# Trials of a nanobody against the conserved domain protein of Acaryochloris

The target is a conserved domain protein from Acaryochloris, and the binder is a nanobody; residues are numbered sequentially along each chain shown.

Target sequence: MAENGVQDRVKLVFSDILDIDLQTISDDLGPDNCDSWDSMNNLRLITALEEEFSISFSMEEISSMVDISRVFELIESKS

Starting nanobody: EVQLVESGGGLVQAGGSLRLSCVASGITISGKRMAWYRQPPGNERDWVATIASKGTAYADSVKGRFTVSRDNAKNTLYLQMNSLEPEDTATYYCWDPKNKIWGQGTLVTVSS

Predicted structure:
Amino acid sequence: MAENGVQDRVKLVFSDILDIDLQTISDDLGPDNCDSWDSMNNLRLITALEEEFSISFSMEEISSMVDISRVFELIESKS
Amino acid sequence: EVQLVESGGGLVQAGGSLRLSCVASGITISGKRMAWYRQPPGNERDWVATIASKGTAYADSVKGRFTVSRDNAKNTLYLQMNSLEPEDTATYYCWDPKNKIWGQGTLVTVSS
Repeated sequence: MAENGVQDRVKLVFSDILDIDLQTISDDLGPDNCDSWDSMNNLRLITALEEEFSISFSMEEISSMVDISRVFELIESKS
Repeated sequence: EVQLVESGGGLVQAGGSLRLSCVASGITISGKRMAWYRQPPGNERDWVATIASKGTAYADSVKGRFTVSRDNAKNTLYLQMNSLEPEDTATYYCWDPKNKIWGQGTLVTVSS
């Protein structure tokens, strides 16, 4: 078991919170191309990601989440 | 009090199948993100599968062989394990990430 499924697990959290199909989530998904990624759901995403991975994000890290690929990088760096 | 109780583990020959159950009490699992992990002897716990409201995800080593599902009426999470290999030998745990609750685990031993 080499990987802990970071990208797949992040996509599941996004699918849950943003109410979008898992298969439609591309690596460039961001607030500019996803209407449901608004400020309220951004807070819900952060909370769910912290739960899923047992981590805490800093304010700087949260403000840097301009797309889902950045989220992958942050979580991988904190694992 | 939130509890998760796994069952269904046992000894099985390679190529065989088992279905694990995780009965939840104190929470309703319908629509919640829930997961299965496993801990091989002498190793760390590894993620196996997650079920969420709109999908599932699997570790690469189990894709196509394992299926996670739930029965909301029984408040029970399942893991169907097919085409078992000796490397699948582990204690299997269900996990509620929101409440940070592990089950007690159920041992699966796959012999060649």

All structures and binding outcomes described here come from computer models; none has been measured in a laboratory.

Trial 1. The substitutions are R33Y + K98F. In the starting design, R33 in CDR1 forms salt bridges with the target's helical E51 and E52, packs against V13 and E52, and its side chain hydrogen bonds to the backbone of A48. K98, in CDR3, packs against E51. The pair is predicted to weaken binding greatly, so the starting design remains the best design so far. The model no longer places the nanobody with confidence, which leaves no new contacts to read. A likely factor is charge: both positive side chains facing the acidic E51 are gone, though the two effects cannot be separated.

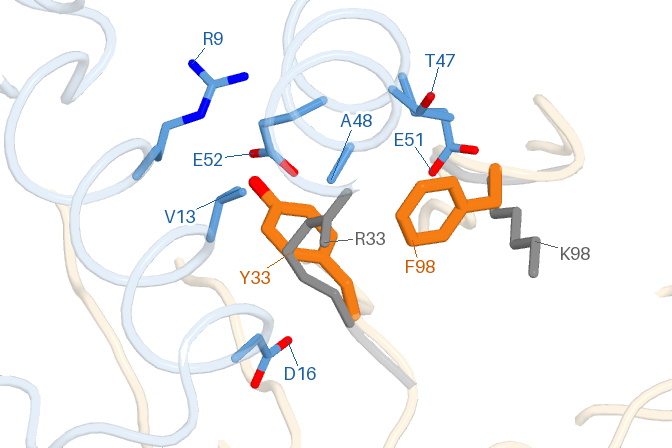
R33Y and K98F near target residues V13, A48, E51 and E52, with the old side chains gray, the new ones orange and the target blue, the variant laid onto the earlier design's pose. Each close-up shows one of several predicted models, with close polar atoms joined by dashes; the text follows the consensus of the predictions, so the two can differ.

Trial 2. Here R33H + Y58F are tried on the starting design. R33 has the contacts just described, while Y58, in CDR2, only grazes the target's D8. The pair is predicted to weaken binding by a large margin, and the best design so far is unchanged. Again the model settles on no reliable placement. Histidine is shorter than arginine and mostly uncharged at neutral pH, so it is probably a poor partner for E51 and E52, but Y58F may contribute too.

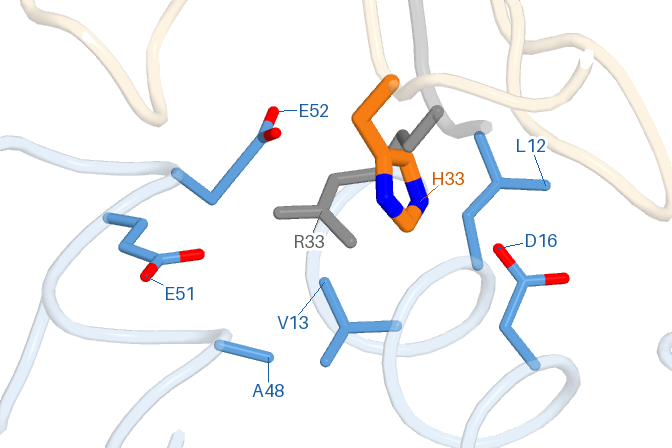
R33H near target residues V13, A48, E51 and E52.

Trial 3. The single substitution is A57R. A57 sits in CDR2, where its small side chain packs against D8 and L12 on the target. The change is predicted to weaken binding greatly, and the starting design still leads. No trustworthy placement emerges for R57. Arginine could in principle pair with D8, so the likelier problem is size: a long side chain replaces a very small one at a spot already in contact with the target.

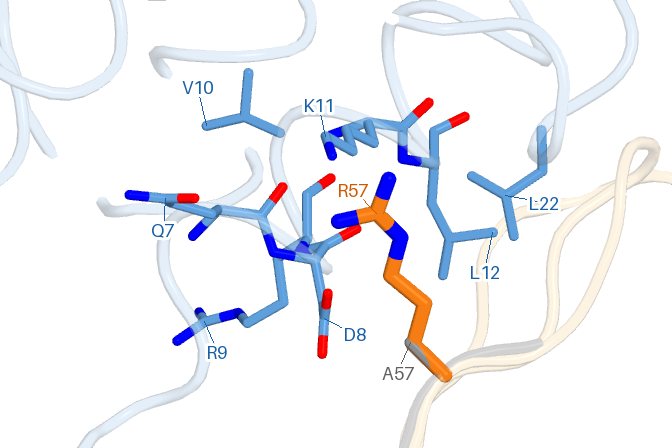
A57R near target residues D8, R9 and L12, the variant laid onto the earlier design's pose.

Trial 4. The substitution is S53R, also in CDR2. S53 reaches D16 on the target in two ways, with one hydrogen bond from its backbone and another from its side chain. S53R is predicted to strengthen binding, and it is carried forward as the best design so far. R53 forms salt bridges with both D16 and D19, while A57 loses its packing on L12. The gain probably reflects charge, since a positive side chain now faces two acids where a neutral one faced D16.

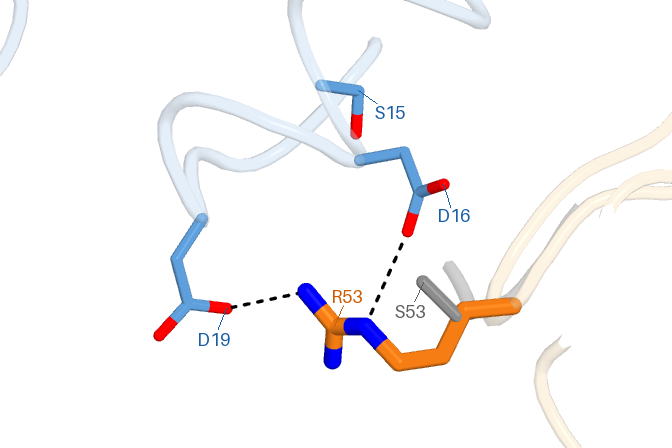
S53R near target residues S15, D16 and D19.

Trial 5. Two substitutions are made together, K54N + P97M. In the best design so far, K54 in CDR2 has no steady contact with the target, and P97 in CDR3 packs against E51. The pair is predicted to strengthen binding and becomes the best design so far. N54 packs against S15 and hydrogen bonds to both its side chain and its backbone; M97 packs against E51 and E52. Around them, R33 trades its salt bridge with E52 for one with D16, and its contacts with V13 and the backbone of A48 for packing on A48, while T50 gains packing on E52. Asparagine's polar side chain plausibly suits S15, but the trial does not show which substitution matters more.

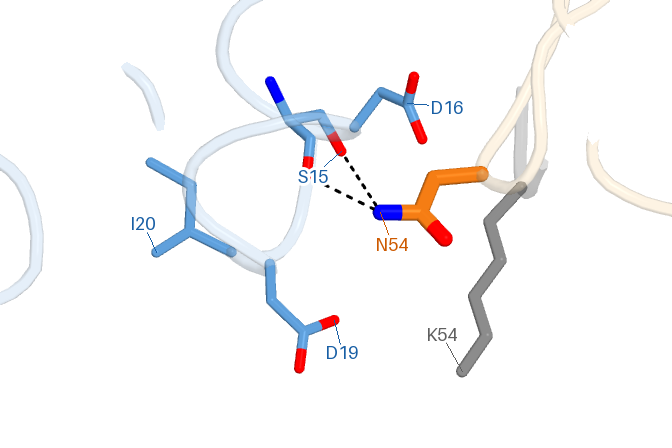
K54N near target residues S15, D16 and D19.

Trial 6. The substitution is K98Y. K98 packs against E51 of the target. The change is predicted to weaken binding greatly, so the best design so far stays in place. Y98 has only marginal contact with E51, and T50 loses its packing on E52. A bulky aromatic ring may fit poorly here, although these modest losses do not fully account for so large a drop.

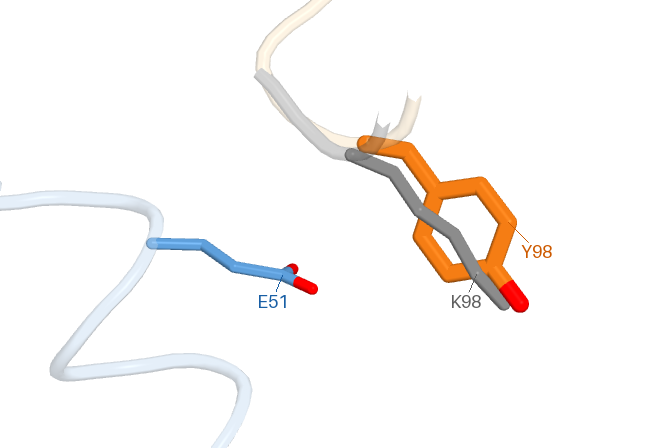
K98Y near target residue E51.

Trial 7. The substitutions are R53K + K98N. R53 holds salt bridges with D16 and D19, and its side chain also hydrogen bonds to the backbone of D16; K98 packs against E51. Together the changes are predicted to weaken binding by a wide margin, and neither is kept. K53 merely brushes D16 and D19, N98 has no steady contact, and packing is lost from T50 to E52 and from M97 to E51. Lysine keeps arginine's positive charge, so charge alone may not be enough at position 53, though K98N clouds that reading.

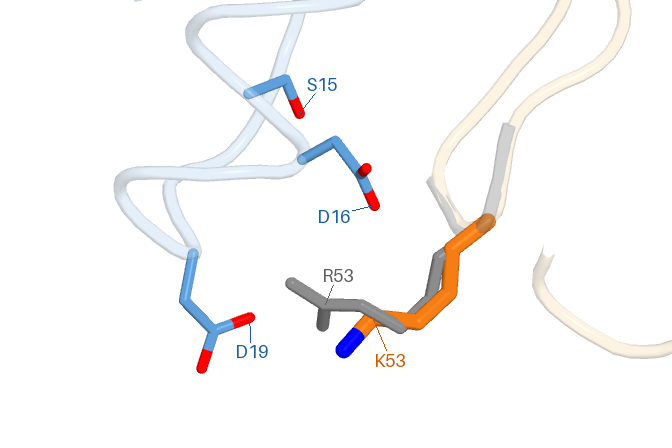
R53K near target residues S15, D16 and D19.

Trial 8. The substitutions are R33E + R53V. At this stage R33 forms salt bridges with D16 and E51 and packs on A48, while R53 pairs with D16 and D19. The double change is predicted to weaken binding greatly, leaving the best design so far as it was. The nanobody shifts to a different placement, in which E33 packs against S39 and hydrogen bonds to its side chain and backbone, and V53 touches nothing steadily. The likely reason is charge: two positive side chains that faced acids are lost, and one becomes negative.

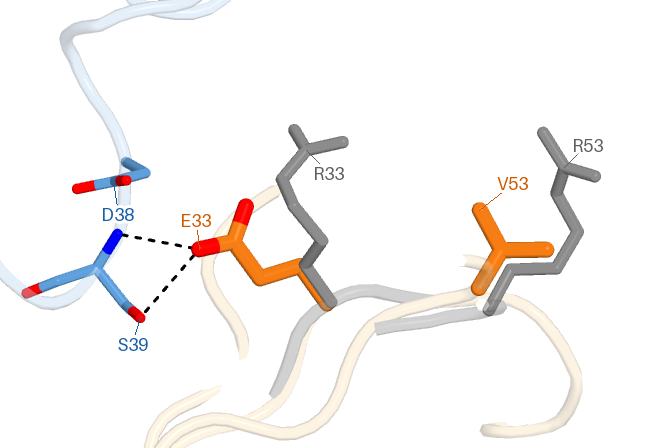
R33E and R53V near target residues D38 and S39, the old binder laid onto the new pose.

Trial 9. The substitution is M97K. M97, in CDR3, packs against E51 and E52. Despite the acids nearby, M97K is predicted to weaken binding greatly, and the methionine stays. K97 does form a salt bridge with E52, packs on it and hydrogen bonds to its backbone, and R33 also gains a salt bridge with E52. However, K97 lies close to the target's R9, and T50 loses its packing on E52. Repulsion between K97 and R9 may be part of the cost.

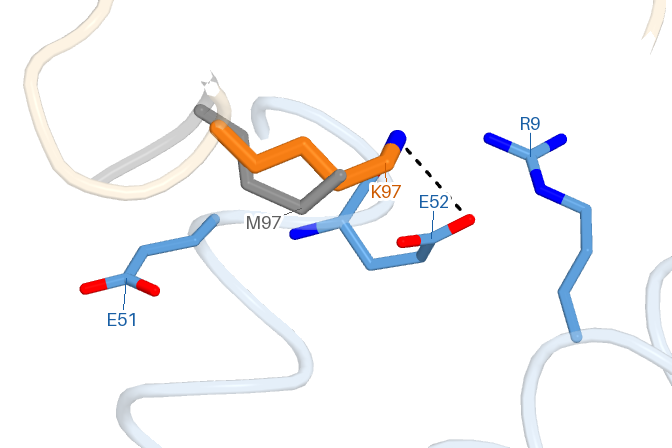
M97K near target residues R9, E51 and E52.

Trial 10. Two serines are introduced, N54S + A57S. N54 packs against S15 and hydrogen bonds to its side chain and backbone, and A57 packs against D8 and R9. The pair is predicted to weaken binding greatly, so both original residues remain. Yet S54 still packs against and hydrogen bonds to S15, and adds a hydrogen bond to the backbone of D16; S57 keeps the contacts of A57. The only other listed change is that K98 no longer packs on E51. These contacts do not explain the size of the drop.

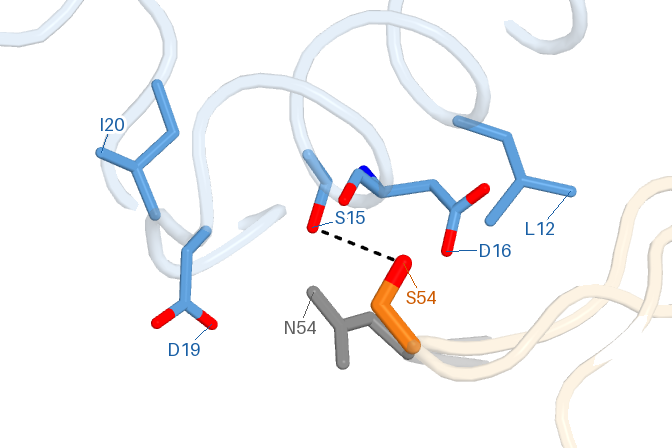
N54S near target residues S15, D16 and D19.

Trial 11. The substitutions are R53G + A57N. R53 pairs with D16 and D19, and A57 packs against D8 and R9. Binding is predicted to weaken greatly, and the best design so far does not change. The model gives no dependable placement. Glycine has no side chain with which to answer the two acids, which may explain part of the loss; the share due to A57N is unknown.

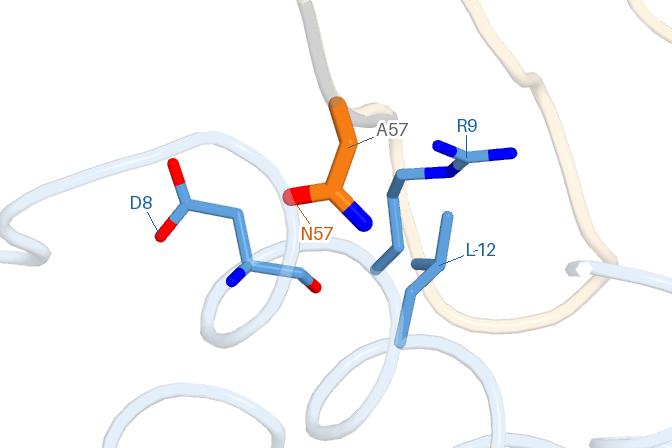
A57N near target residues D8, R9 and L12, the variant laid onto the earlier design's pose.

Trial 12. R33E now appears alone. R33 forms salt bridges with D16 and E51 and packs on A48. The substitution is predicted to weaken binding, plainly but less than when it was joined to R53V in trial 8, and it is not kept. E33 sits near E52, and T50 loses its hydrogen bond to and packing on E52, while A52 loses L12. Some contacts appear elsewhere: Y37 hydrogen bonds to R9, N54 to the backbone of L12, and D60 packs on N4. Repulsion between the two glutamates is the probable reason for the loss.

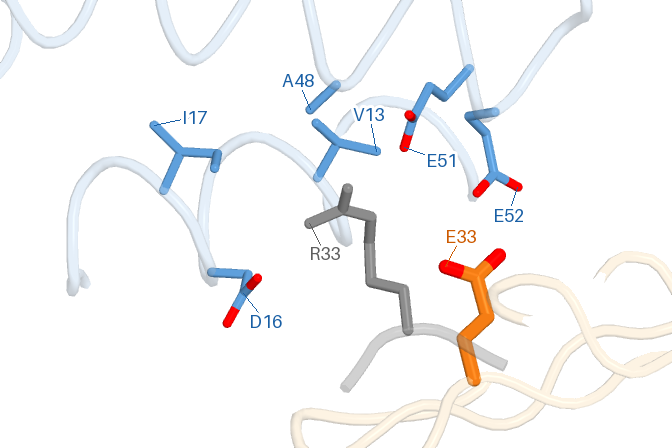
R33E near target residues D16, A48, E51 and E52.

Trial 13. The substitutions are K32R + T56V. K32, in CDR1, has no steady contact with the target, and T56, in CDR2, only skims L12. The pair is predicted to strengthen binding and is carried forward as the best design so far. Even so, R32 makes no steady contact, V56 touches L12 as lightly as before, and K98 loses its packing on E51. The contacts do not explain the gain, nor can it be assigned to either substitution.

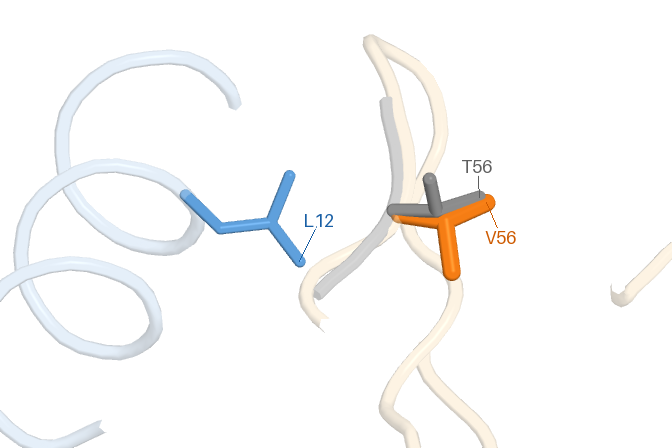
T56V near target residue L12.

Trial 14. The substitutions are G55F + A57D, both in CDR2. G55 makes only slight contact with L12, while A57 packs against D8 and R9. The pair is predicted to weaken binding greatly, and the best design so far holds. No credible placement is found. Both new side chains are larger than those they replace, which may be too much for this close-packed stretch, but the two effects remain tangled.

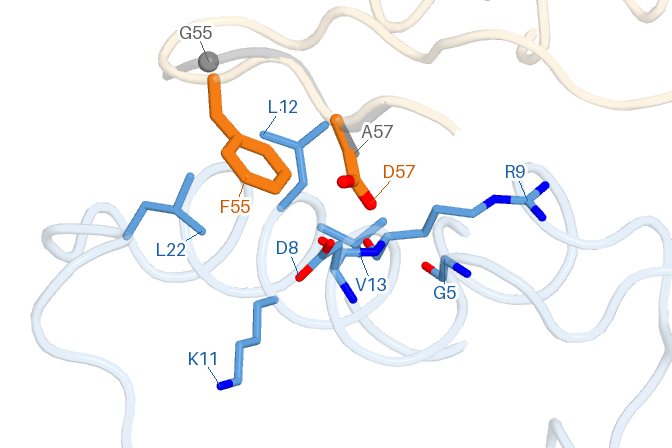
G55F and A57D near target residues D8, R9 and L12.

Trial 15. The substitution is K98Q. In the best design so far, K98 has only faint contact with E51. The change is predicted to leave binding about the same, and K98 is retained. Q98 packs against E51, while the nanobody's D60 comes close to the target's D8, an unfavorable pairing of like charges. The result suggests that a positive charge at position 98 matters little in this design.

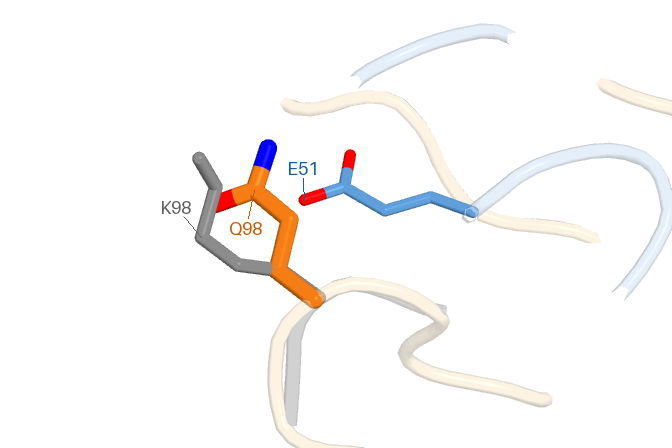
K98Q near target residue E51.

Trial 16. The substitutions are R53G + N54E. R53 pairs with D16 and D19, and N54 packs against and hydrogen bonds to S15. Together they are predicted to weaken binding greatly, so neither is adopted. G53 scarcely meets D16, E54 has no steady contact, and M97 loses its packing on E51. The likely reason is charge, with a positive side chain removed and a negative one added beside an acidic part of the target.

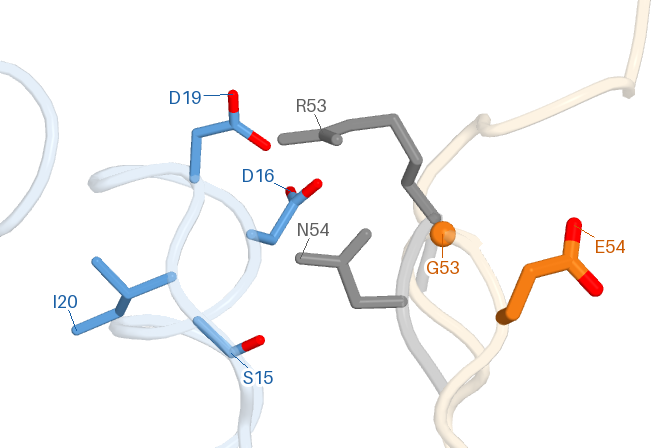
R53G and N54E near target residues S15, D16 and D19.

Trial 17. The substitution is T50A. T50, in CDR2, packs against L12 and E52 and hydrogen bonds to E52. Removing it is predicted to weaken binding greatly, and the threonine stays. A50 has just a trace of contact with L12. R33 loses its salt bridge with E51 and its packing on A48, and W47 loses G5. N54 gains a hydrogen bond to D19, packing on I20 and a backbone-to-backbone hydrogen bond with L22, evidently not enough to compensate. Alanine lacks threonine's hydroxyl group, which probably accounts for the lost hydrogen bond to E52.

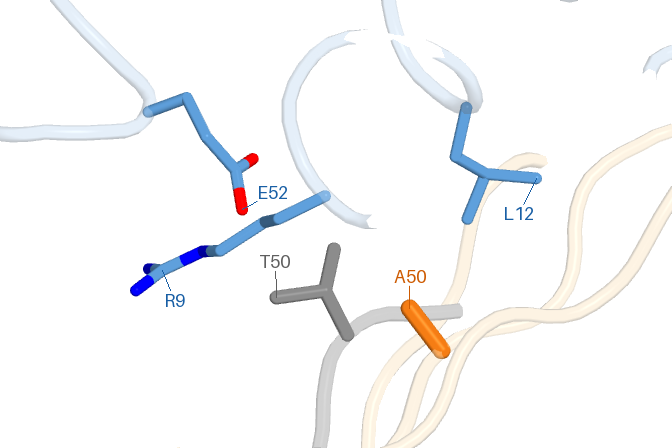
T50A near target residues L12 and E52.

Trial 18. The substitutions are N54R + V56T, the second restoring the starting residue. N54 packs against and hydrogen bonds to S15, and V56 lightly touches L12. The pair is predicted to weaken binding, and is set aside. R54 forms a salt bridge with D19, packs on D19 and I20, and hydrogen bonds to the backbone of I20, while T56 makes slight contact with L12 and L22. A new charge pair thus does not make up for what is lost, perhaps including N54's polar contacts with S15.

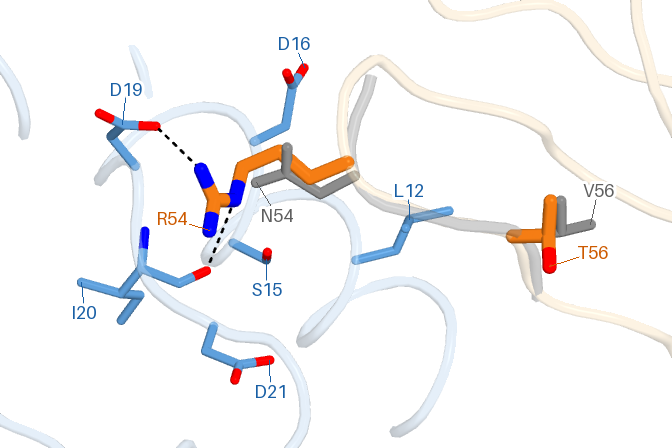
N54R and V56T near target residues L12, S15, D19 and I20.

The overall best is the design from trial 13, which carries K32R, S53R, K54N, T56V and P97M. It is predicted to bind far more strongly than the starting design, and the model is confident of its interface.

Final nanobody: EVQLVESGGGLVQAGGSLRLSCVASGITISGRRMAWYRQPPGNERDWVATIARNGVAYADSVKGRFTVSRDNAKNTLYLQMNSLEPEDTATYYCWDMKNKIWGQGTLVTVSS

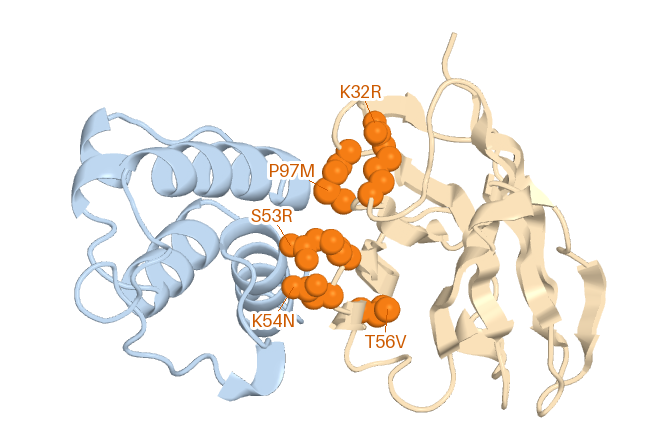
The whole final complex, with the target in pale blue, the nanobody in pale orange and the side chains that differ from the start as orange spheres.

What this target wants, according to the predictions, is a nanobody that answers its acids with well-placed positive charge and keeps its close contacts small. Arginine is favored at position 33, facing D16 and E51; glutamate there is disfavored even alone, while tyrosine and histidine failed only in company with other changes. Arginine is also favored at 53, where it meets D16 and D19. Its advantage over serine was isolated, whereas lysine, valine and glycine were tested only in pairs.

Positive charge is not welcome everywhere. At 97 the predictions favor methionine, packed on E51 and E52, over lysine, which comes near R9; methionine's edge over proline is less certain because it arrived with K54N. At 54 a polar asparagine that reaches S15 looks best, though every test there included a second substitution. Threonine at 50 should be kept for its contacts with L12 and E52.

Alanine is favored at 57, beside D8 and R9. Arginine there is disfavored on its own, and serine, asparagine and aspartate did poorly only in pairs. Position 98 accepts glutamine about as well as lysine, but not tyrosine in the one background where it was tried alone. Arginine at 32 and valine at 56 came with a gain that the contacts leave unexplained. W47, on N4, G5 and R9, and K63, paired with D8, also belong to the final interface, but neither was varied, so their importance remains untested.